Mutations in a minibinder against putative esterase F42H10.6

Target, putative esterase F42H10.6: MVGHSESSTDAVIEPTSEELLAEQVRVFNKMKGSTNFNRVAEDVYPVEVTKSKLVCEMVVQHQHLNSKGTLHGGQTATLTDVITARAVGVTVKDKGMASVELAVSYLLPVKVGDVLEITAHVLKVGRTMAFTDCEFRRKSDGKMSAKGKHTLAFLPNQPGISVENGTQF

Starting binder: MSRLSGEEQAELMRLALRALRRFFKENGIDLRKPNPDDKRAIARAIVYKQPGFDLTPKDIVAFGDRLLEAAEREQRAQ

Folding the sequences together gives this model.
């Protein structure tokens, strides 16, 4: 008498948050020395990663400031773009992406020496598009300094960013 | 466990401490800030930024803590 034997459950092992974070640290390390515009994110460091959330930190320095001595709005917009795309890229690795809509609301000033906590959420991954938002908070008091929104379209037949394919940040 | 050799760790710490001193000087940041979470975040960011090291998240935390301890020892000795 022979029943169907379930050999061990060798189903796909889902990566842990720690493993996802290690992968993203390697991806972000490639931004050190980038020659393209994504170099604007070179000072950003990932601290927490899940399939739907990417949390980063950045210490605000003089190179990030506008002429009034506060964080440049363009710096915040570029970080919204880059970090939300990276958040989608945690699970979507086989497709390139292009921005469809990028919007930022600026709520509070940020100064040299402030540490920003930057939280990107993947709100939805559809067949052809991804929808994300991004919250910028001063780590010292937890107050939101900016809120971003980023809608991305997937590009057919283009690889996503990964360490294995040599794609640079 | 770090994959860095003892020599690599020593080089990282030398570079990070130099970078931290420059960071304070250039940005006018007072080391006497009372917020310990910000201090840890700054130290970790400095370690992370050092080029040429293959750092895991655990490495960044551990070396960031070592950097902050070294900087605080240096400050007390002044």
């Amino acid at each position: 008498m022979v029943g169907h034997s379930e050999s061990s459950t060798d189903a796909v092992i889902e990566p842990t948050s720690e493993e996802l974070l290690a992968e993203q640290v390697r991806v972000f390390n490639k931004m050190k020395g980038s020659t393209n515009f994504n170099r604007v994110a070179e000072d950003v460091y990932p601290v927490e990663v899940t399939k739907s959330k990417l949390v980063c930190e950045m210490v605000v320095q003089h190179q990030h400031l506008n002429s009034k001595g506060t964080l440049h709005g363009g710096q915040t917009a570029t970080l919204t773009d880059v970090i939300t795309a990276r958040a989608v890229g945690v699970t979507v690795k086989d497709k390139g992406m292009a921005s469809v809509e990028l919007a930022v609301s600026y709520l509070l000033p940020v100064k040299v020496g402030d540490v920003l906590e930057i939280t990107a959420h993947v709100l939805k991954v559809g067949r052809t598009m991804a929808f994300t938002d991004c919250e910028f908070r001063r780590k010292s008091d937890g107050k939101m300094s900016a809120k971003g929104k980023h809608t991305l379209a997937f590009l057919p037949n283009q690889p996503g960013i990964s360490v294995e394919n040599g794609t640079q940040f | 466990m770090s994959r860095l050799s003892g020599e690599e760790q020593a080089e990282l710490m030398r570079l990070a401490l130099r970078a931290l001193r420059r960071f304070f000087k250039e940005n006018g940041i007072d080391l006497r800030k009372p917020n310990p979470d910000d201090k840890r975040a700054i130290a970790r960011a400095i370690v992370y930024k050092q080029p040429g090291f293959d750092l895991t998240p655990k490495d960044i935390v551990a070396f960031g803590d070592r950097l902050l301890e070294a900087a605080e020892r240096e400050q007390r000795a002044q």

All structures and binding changes below were computed, and none was checked by measurement.

1. The model suggested that N35L+L55I hindered recognition of the target. Both binder residues sat in loops at the edge of the interface, where N35 grazed target S140 and L55 grazed target V25. The variant could not be placed on the target with confidence, so its contacts offered no explanation, and neither mutation could be blamed alone. The starting binder remained the parent sequence.

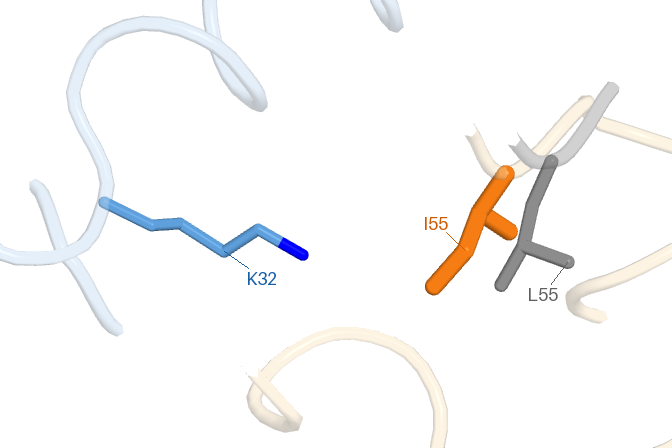
Binder L55I near target K32, with the old side chain in gray, the new one in orange and the target in blue. Here and below, any dashes link polar atoms that lie close in one sampled model; some don't hold up in repeat predictions, and the text doesn't count them.

2. A10E+Y48F was evaluated, and the verdict was a predicted gain. Binder position 10, in helix 1, had no lasting target contact with either side chain. In helix 2, removing the Y48 hydroxyl removed hydrogen bonds to the backbone of target F28 and N29. The ring still lay against target F28, N29 and Y45, though no longer against K32. Its backbone hydrogen bond to target K32 survived, and the backbone of binder Q50 added another. This patch may have needed the aromatic ring more than the hydroxyl, which is costly to strip of water, but Y48F was not tested alone. Both mutations were kept.

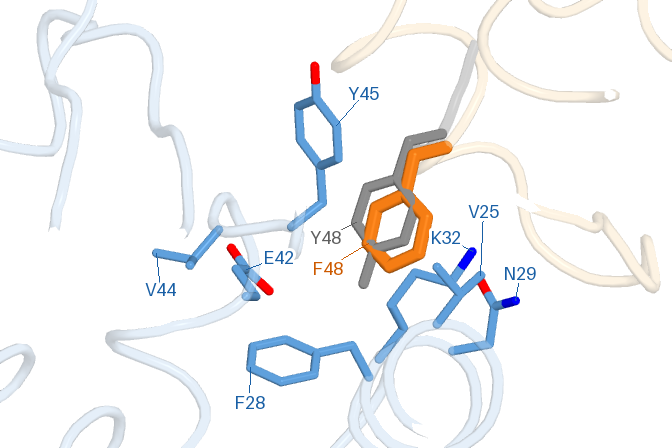
Binder Y48F among target residues including F28, N29, K32 and Y45.

3. In the modelled complex, D38E was an affinity-enhancing change. Binder D38, in helix 2, had rested on target V115. Glutamate kept that contact and extended to target K139 and S140, while binder I42 also gained contact with V115. The extra methylene probably supplied useful reach, enough to offset bringing a negative charge near target D114. E38 entered the parent sequence.

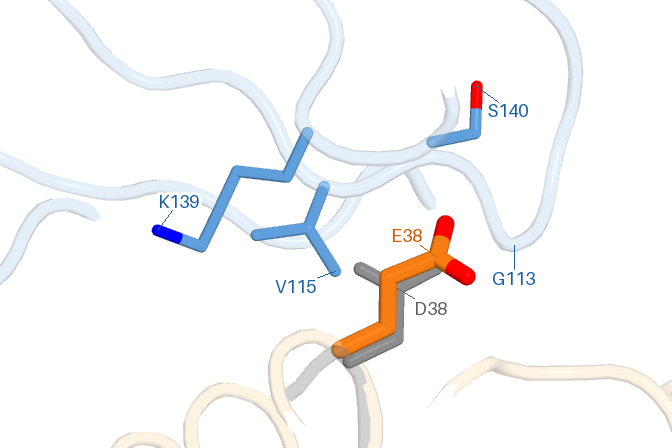
Binder D38E with target G113, V115, K139 and S140.

4. Computed against the parent sequence, F23Y+N35H was negative for binding. In binder helix 1, tyrosine met target V59 and Q61 just as phenylalanine had, with no new hydrogen bond to the target. Loop residue N35 had only brushed target K139 and S140. Histidine settled against S140, and binder E38 lost its contact with K139. An unpaired hydroxyl or a disturbance of E38 could have been responsible. Neither mutation was kept.

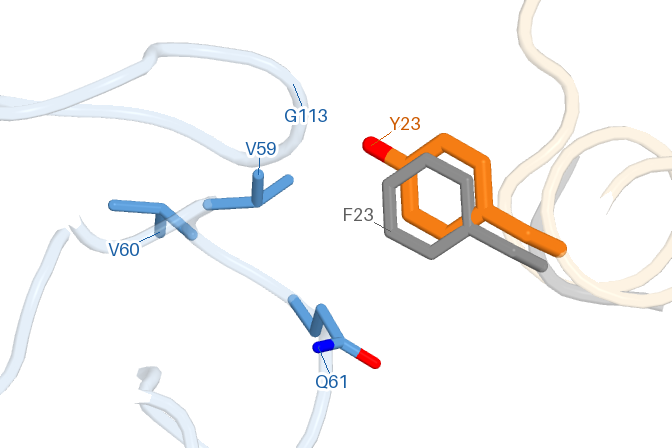
Binder F23Y beside target V59, V60, Q61 and G113.

5. The model suggested that F23L enhanced recognition of the target. The smaller leucine stayed on target Q61 but gave up V59, and binder A45 came into contact with target Y45. Binder E38 was no longer close to the like charge of target D114, although binder N27 and A41 lost their contacts with target V112 and V115, respectively. Less bulk in helix 1 may have let the binder seat more comfortably. L23 was carried forward.

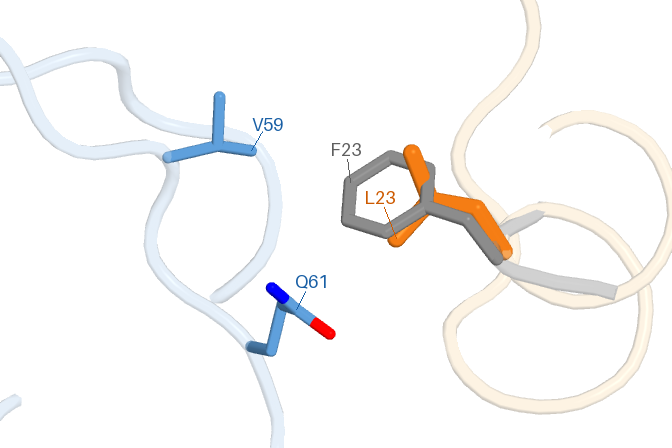
Binder F23L next to target V59 and Q61.

6. For L23H+I60R, the verdict was a large predicted loss. Binder H23 left target Q61 and only skimmed V59. In helix 3, R60 exchanged the isoleucine's hydrophobic contact with target V25 for contact with Y45 and a salt bridge to E57. Meanwhile, binder N27 lost both target Q61 and its hydrogen bond to the H62 backbone, and binder I29 lost target V112. The salt bridge apparently could not repay the loosening around helix 1 and the loss of V25, though the share of each mutation was unresolved. The parent sequence was unchanged.

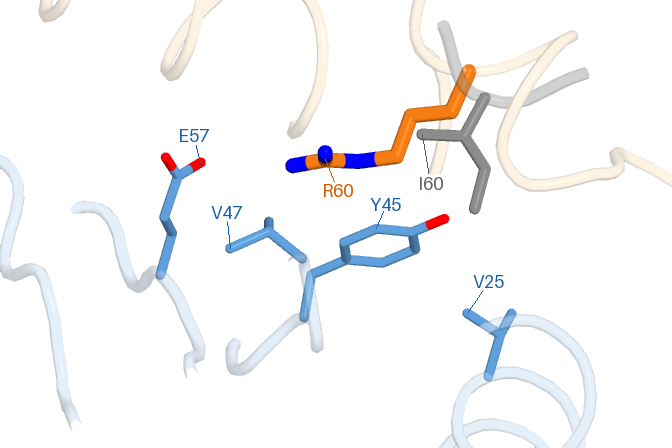
Binder I60R with target V25, Y45, V47 and E57.

7. I29P+D37N was predicted to be an affinity-reducing change. Binder I29, in the loop after helix 1, had lain against target V112 and G113, whereas proline held no stable contact. Position 37, in helix 2, was only marginally in touch with target K139 before and after. Elsewhere, binder N27 regained target V112 and binder R32 formed a salt bridge with target D114, but binder E38 also approached that acid. Lost packing and proline's constraint on the loop were plausible causes, although D37N could not be excluded. The pair was dropped.

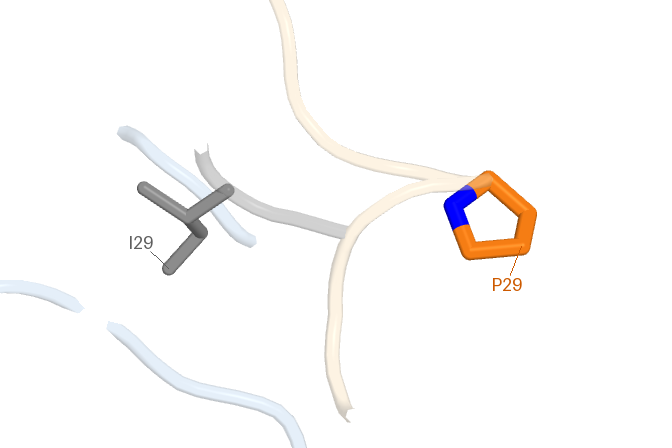
Binder I29P, with the old binder laid onto the new pose and no target residue near enough to draw.

8. Relative to the parent sequence, the computed outcome of I42K was strongly negative for binding. This helix 2 position touched target V59 and V115 with either side chain, but the backbone hydrogen bond from binder Q50 to target K32 disappeared. Lysine can lay its methylenes against valines, yet they offer nothing to its charged tip. The likely penalty was placing a charge on a nonpolar patch. I42 was retained.

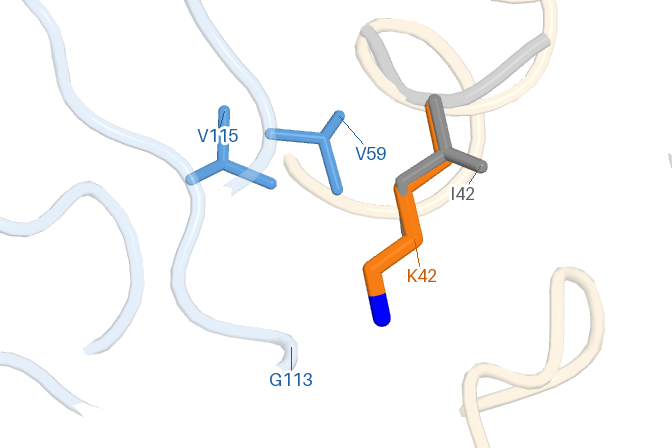
Binder I42K against target V59, G113 and V115.

9. The model suggested that L20A+P34K improved recognition of the target. Neither leucine nor alanine at binder position 20, in helix 1, made a persistent target contact. Loop residue P34 had made none either, but lysine hydrogen bonded to the backbone of target G113. Binder N27 gained target V112 as binder I29 lost it, and binder F48 reached target V25. The new hydrogen bond and a freer loop offered one explanation, though L20A might also have adjusted how the helices sat. Both mutations joined the parent sequence.

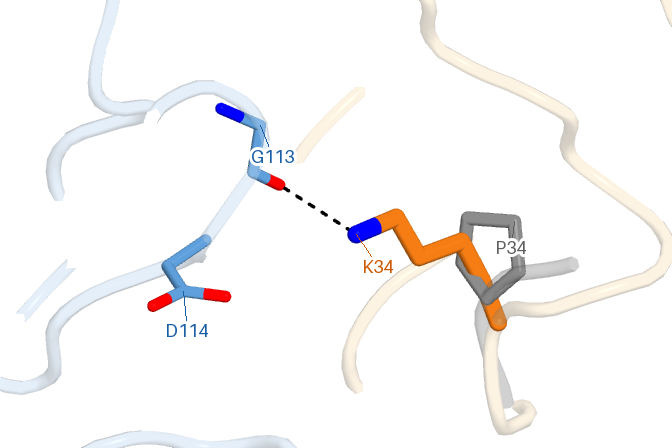
Binder P34K near target G113 and D114.

10. Q50Y was evaluated, and the predicted verdict was neutral. This binder loop residue lost its backbone hydrogen bond to target K32, which the tyrosine merely grazed. In return, binder P51 met target N29 and K32, and binder F48 met target P46. The added packing seemed to balance the lost bond, and Q50 stayed.

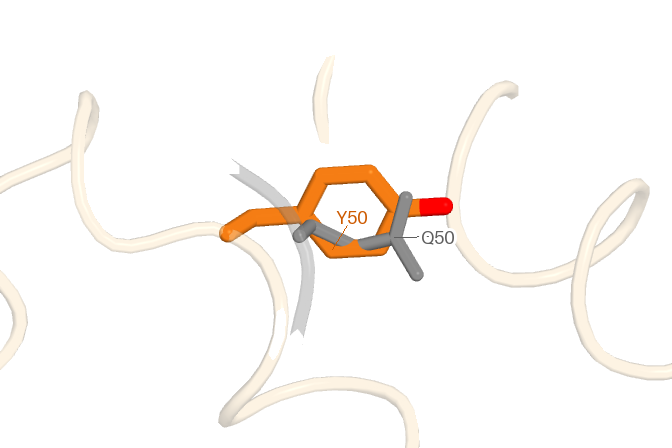
Binder Q50Y, with no target residue close enough to be shown.

11. In the modelled complex, E38W reduced affinity sharply. Binder E38 had spanned target V115, K139 and S140, whereas tryptophan rested only on G113. The effects reached helix 1, where binder L23 and N27 lost target Q61 and the backbone of binder E26 lost its hydrogen bond to target H62. The rigid indole was probably too bulky for a site that suited a slender, flexible chain, and so displaced the binder. The mutation was discarded.

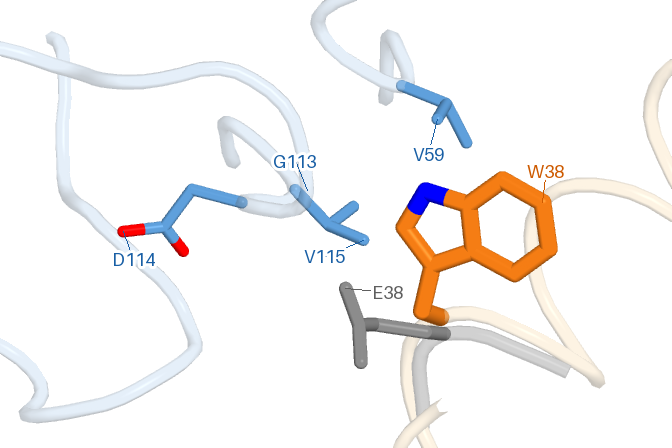
Binder E38W with target V59, G113, D114 and V115, the old binder superimposed on the new pose.

12. Computed against the parent sequence, A45L was flat for binding. Binder A45, in helix 2, had touched target Y45, while leucine touched target D43 and V59 instead. There appeared to be room for a larger side chain, but trading partners brought no net benefit. A45 was retained.

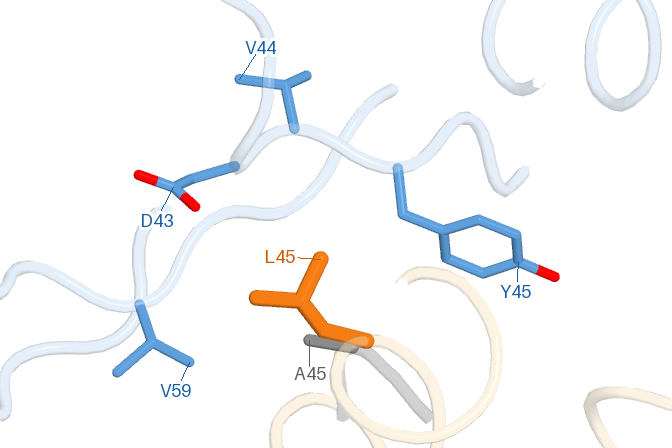
Binder A45L among target D43, V44, Y45 and V59.

13. The model suggested that E38Q left recognition of the target about the same. Glutamine preserved the contacts with target V115, K139 and S140 and added a hydrogen bond to D114, while binder A41 regained target V115. Read alongside the aspartate and tryptophan results, this implied that length and shape mattered more than charge at binder position 38. The parent sequence kept E38.

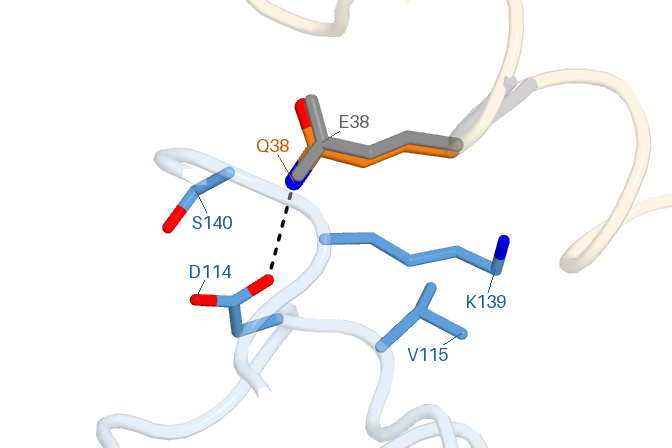
Binder E38Q beside target D114, V115, K139 and S140.

14. For I42M+R44L, the verdict was a predicted loss. Both helix 2 positions kept their partners, with M42 on target V59 and V115 and L44 on target Y45. Farther away, binder Q50 lost its backbone hydrogen bond to target K32, and binder I60 parted from target V25. The local contacts did not explain the result, but the distant losses suggested a shift in seating, which either mutation could have caused. Neither was carried forward.

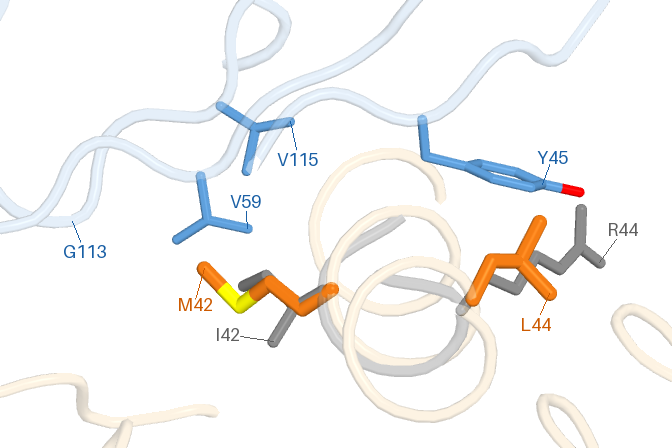
Binder I42M+R44L with target Y45, V59, G113 and V115.

15. A41V was predicted to be an affinity-neutral change. In binder helix 2, valine kept the backbone hydrogen bond to target Y45 and the contact with K139, and also reached target E57 and V115. Binder D37 gained packing and a salt bridge with target K139, but drew near the like charge of target E57, and binder F48 lost target V25. These gains and costs probably cancelled, and A41 stayed.

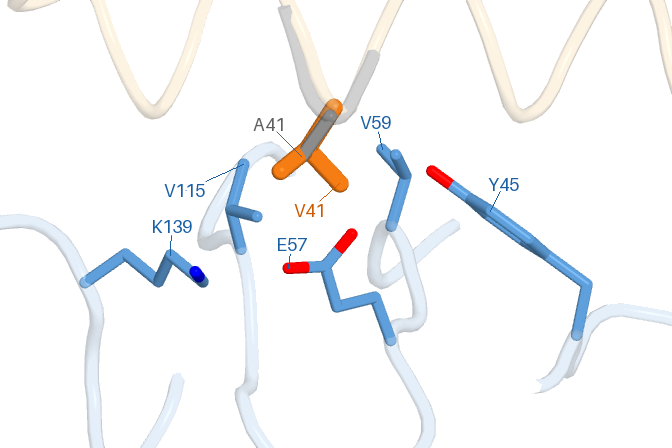
Binder A41V among target Y45, E57, V59, V115 and K139.

The best design in the series was variant 9, which carried A10E+L20A+F23L+P34K+D38E+Y48F relative to the start. It was predicted to bind far better than the starting binder, and its interface was modelled with confidence.

Final binder: MSRLSGEEQEELMRLALRAARRLFKENGIDLRKKNPDEKRAIARAIVFKQPGFDLTPKDIVAFGDRLLEAAEREQRAQ

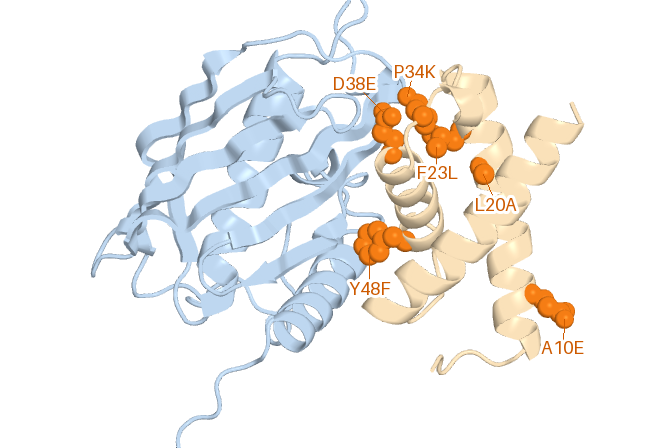
The whole final complex, with the target in pale blue, the binder in pale orange and the side chains that differ from the start as orange spheres.

The predictions favored an interface built around binder helix 2. Position 42 was best served by a branched hydrophobic residue, isoleucine, against target V59 and V115. Position 38 called for the reach of glutamate or glutamine across target V115, K139 and S140. An aromatic ring at position 48, phenylalanine in the best design, covered the patch around target F28, N29 and Y45, while binder K49 paired with target D43. Alanine sufficed at binder positions 41 and 45.

On one flank, the predictions preferred leucine to phenylalanine at binder position 23, beside target Q61. The best design also had binder N27 and K34 hydrogen bonding to the target backbone at H62 and G113, respectively, with binder I29 resting on G113. On the other flank, nonpolar binder P57 and I60 covered the target helix around V25.

The clearest things to avoid were a charged lysine at binder position 42 and a bulky tryptophan at 38. The predictions also disfavored polar replacements at 23 and 60 together and, less conclusively, proline at 29, which was tested only in a pair. Extra contacts, even salt bridges, often brought no predicted benefit when established ones were lost.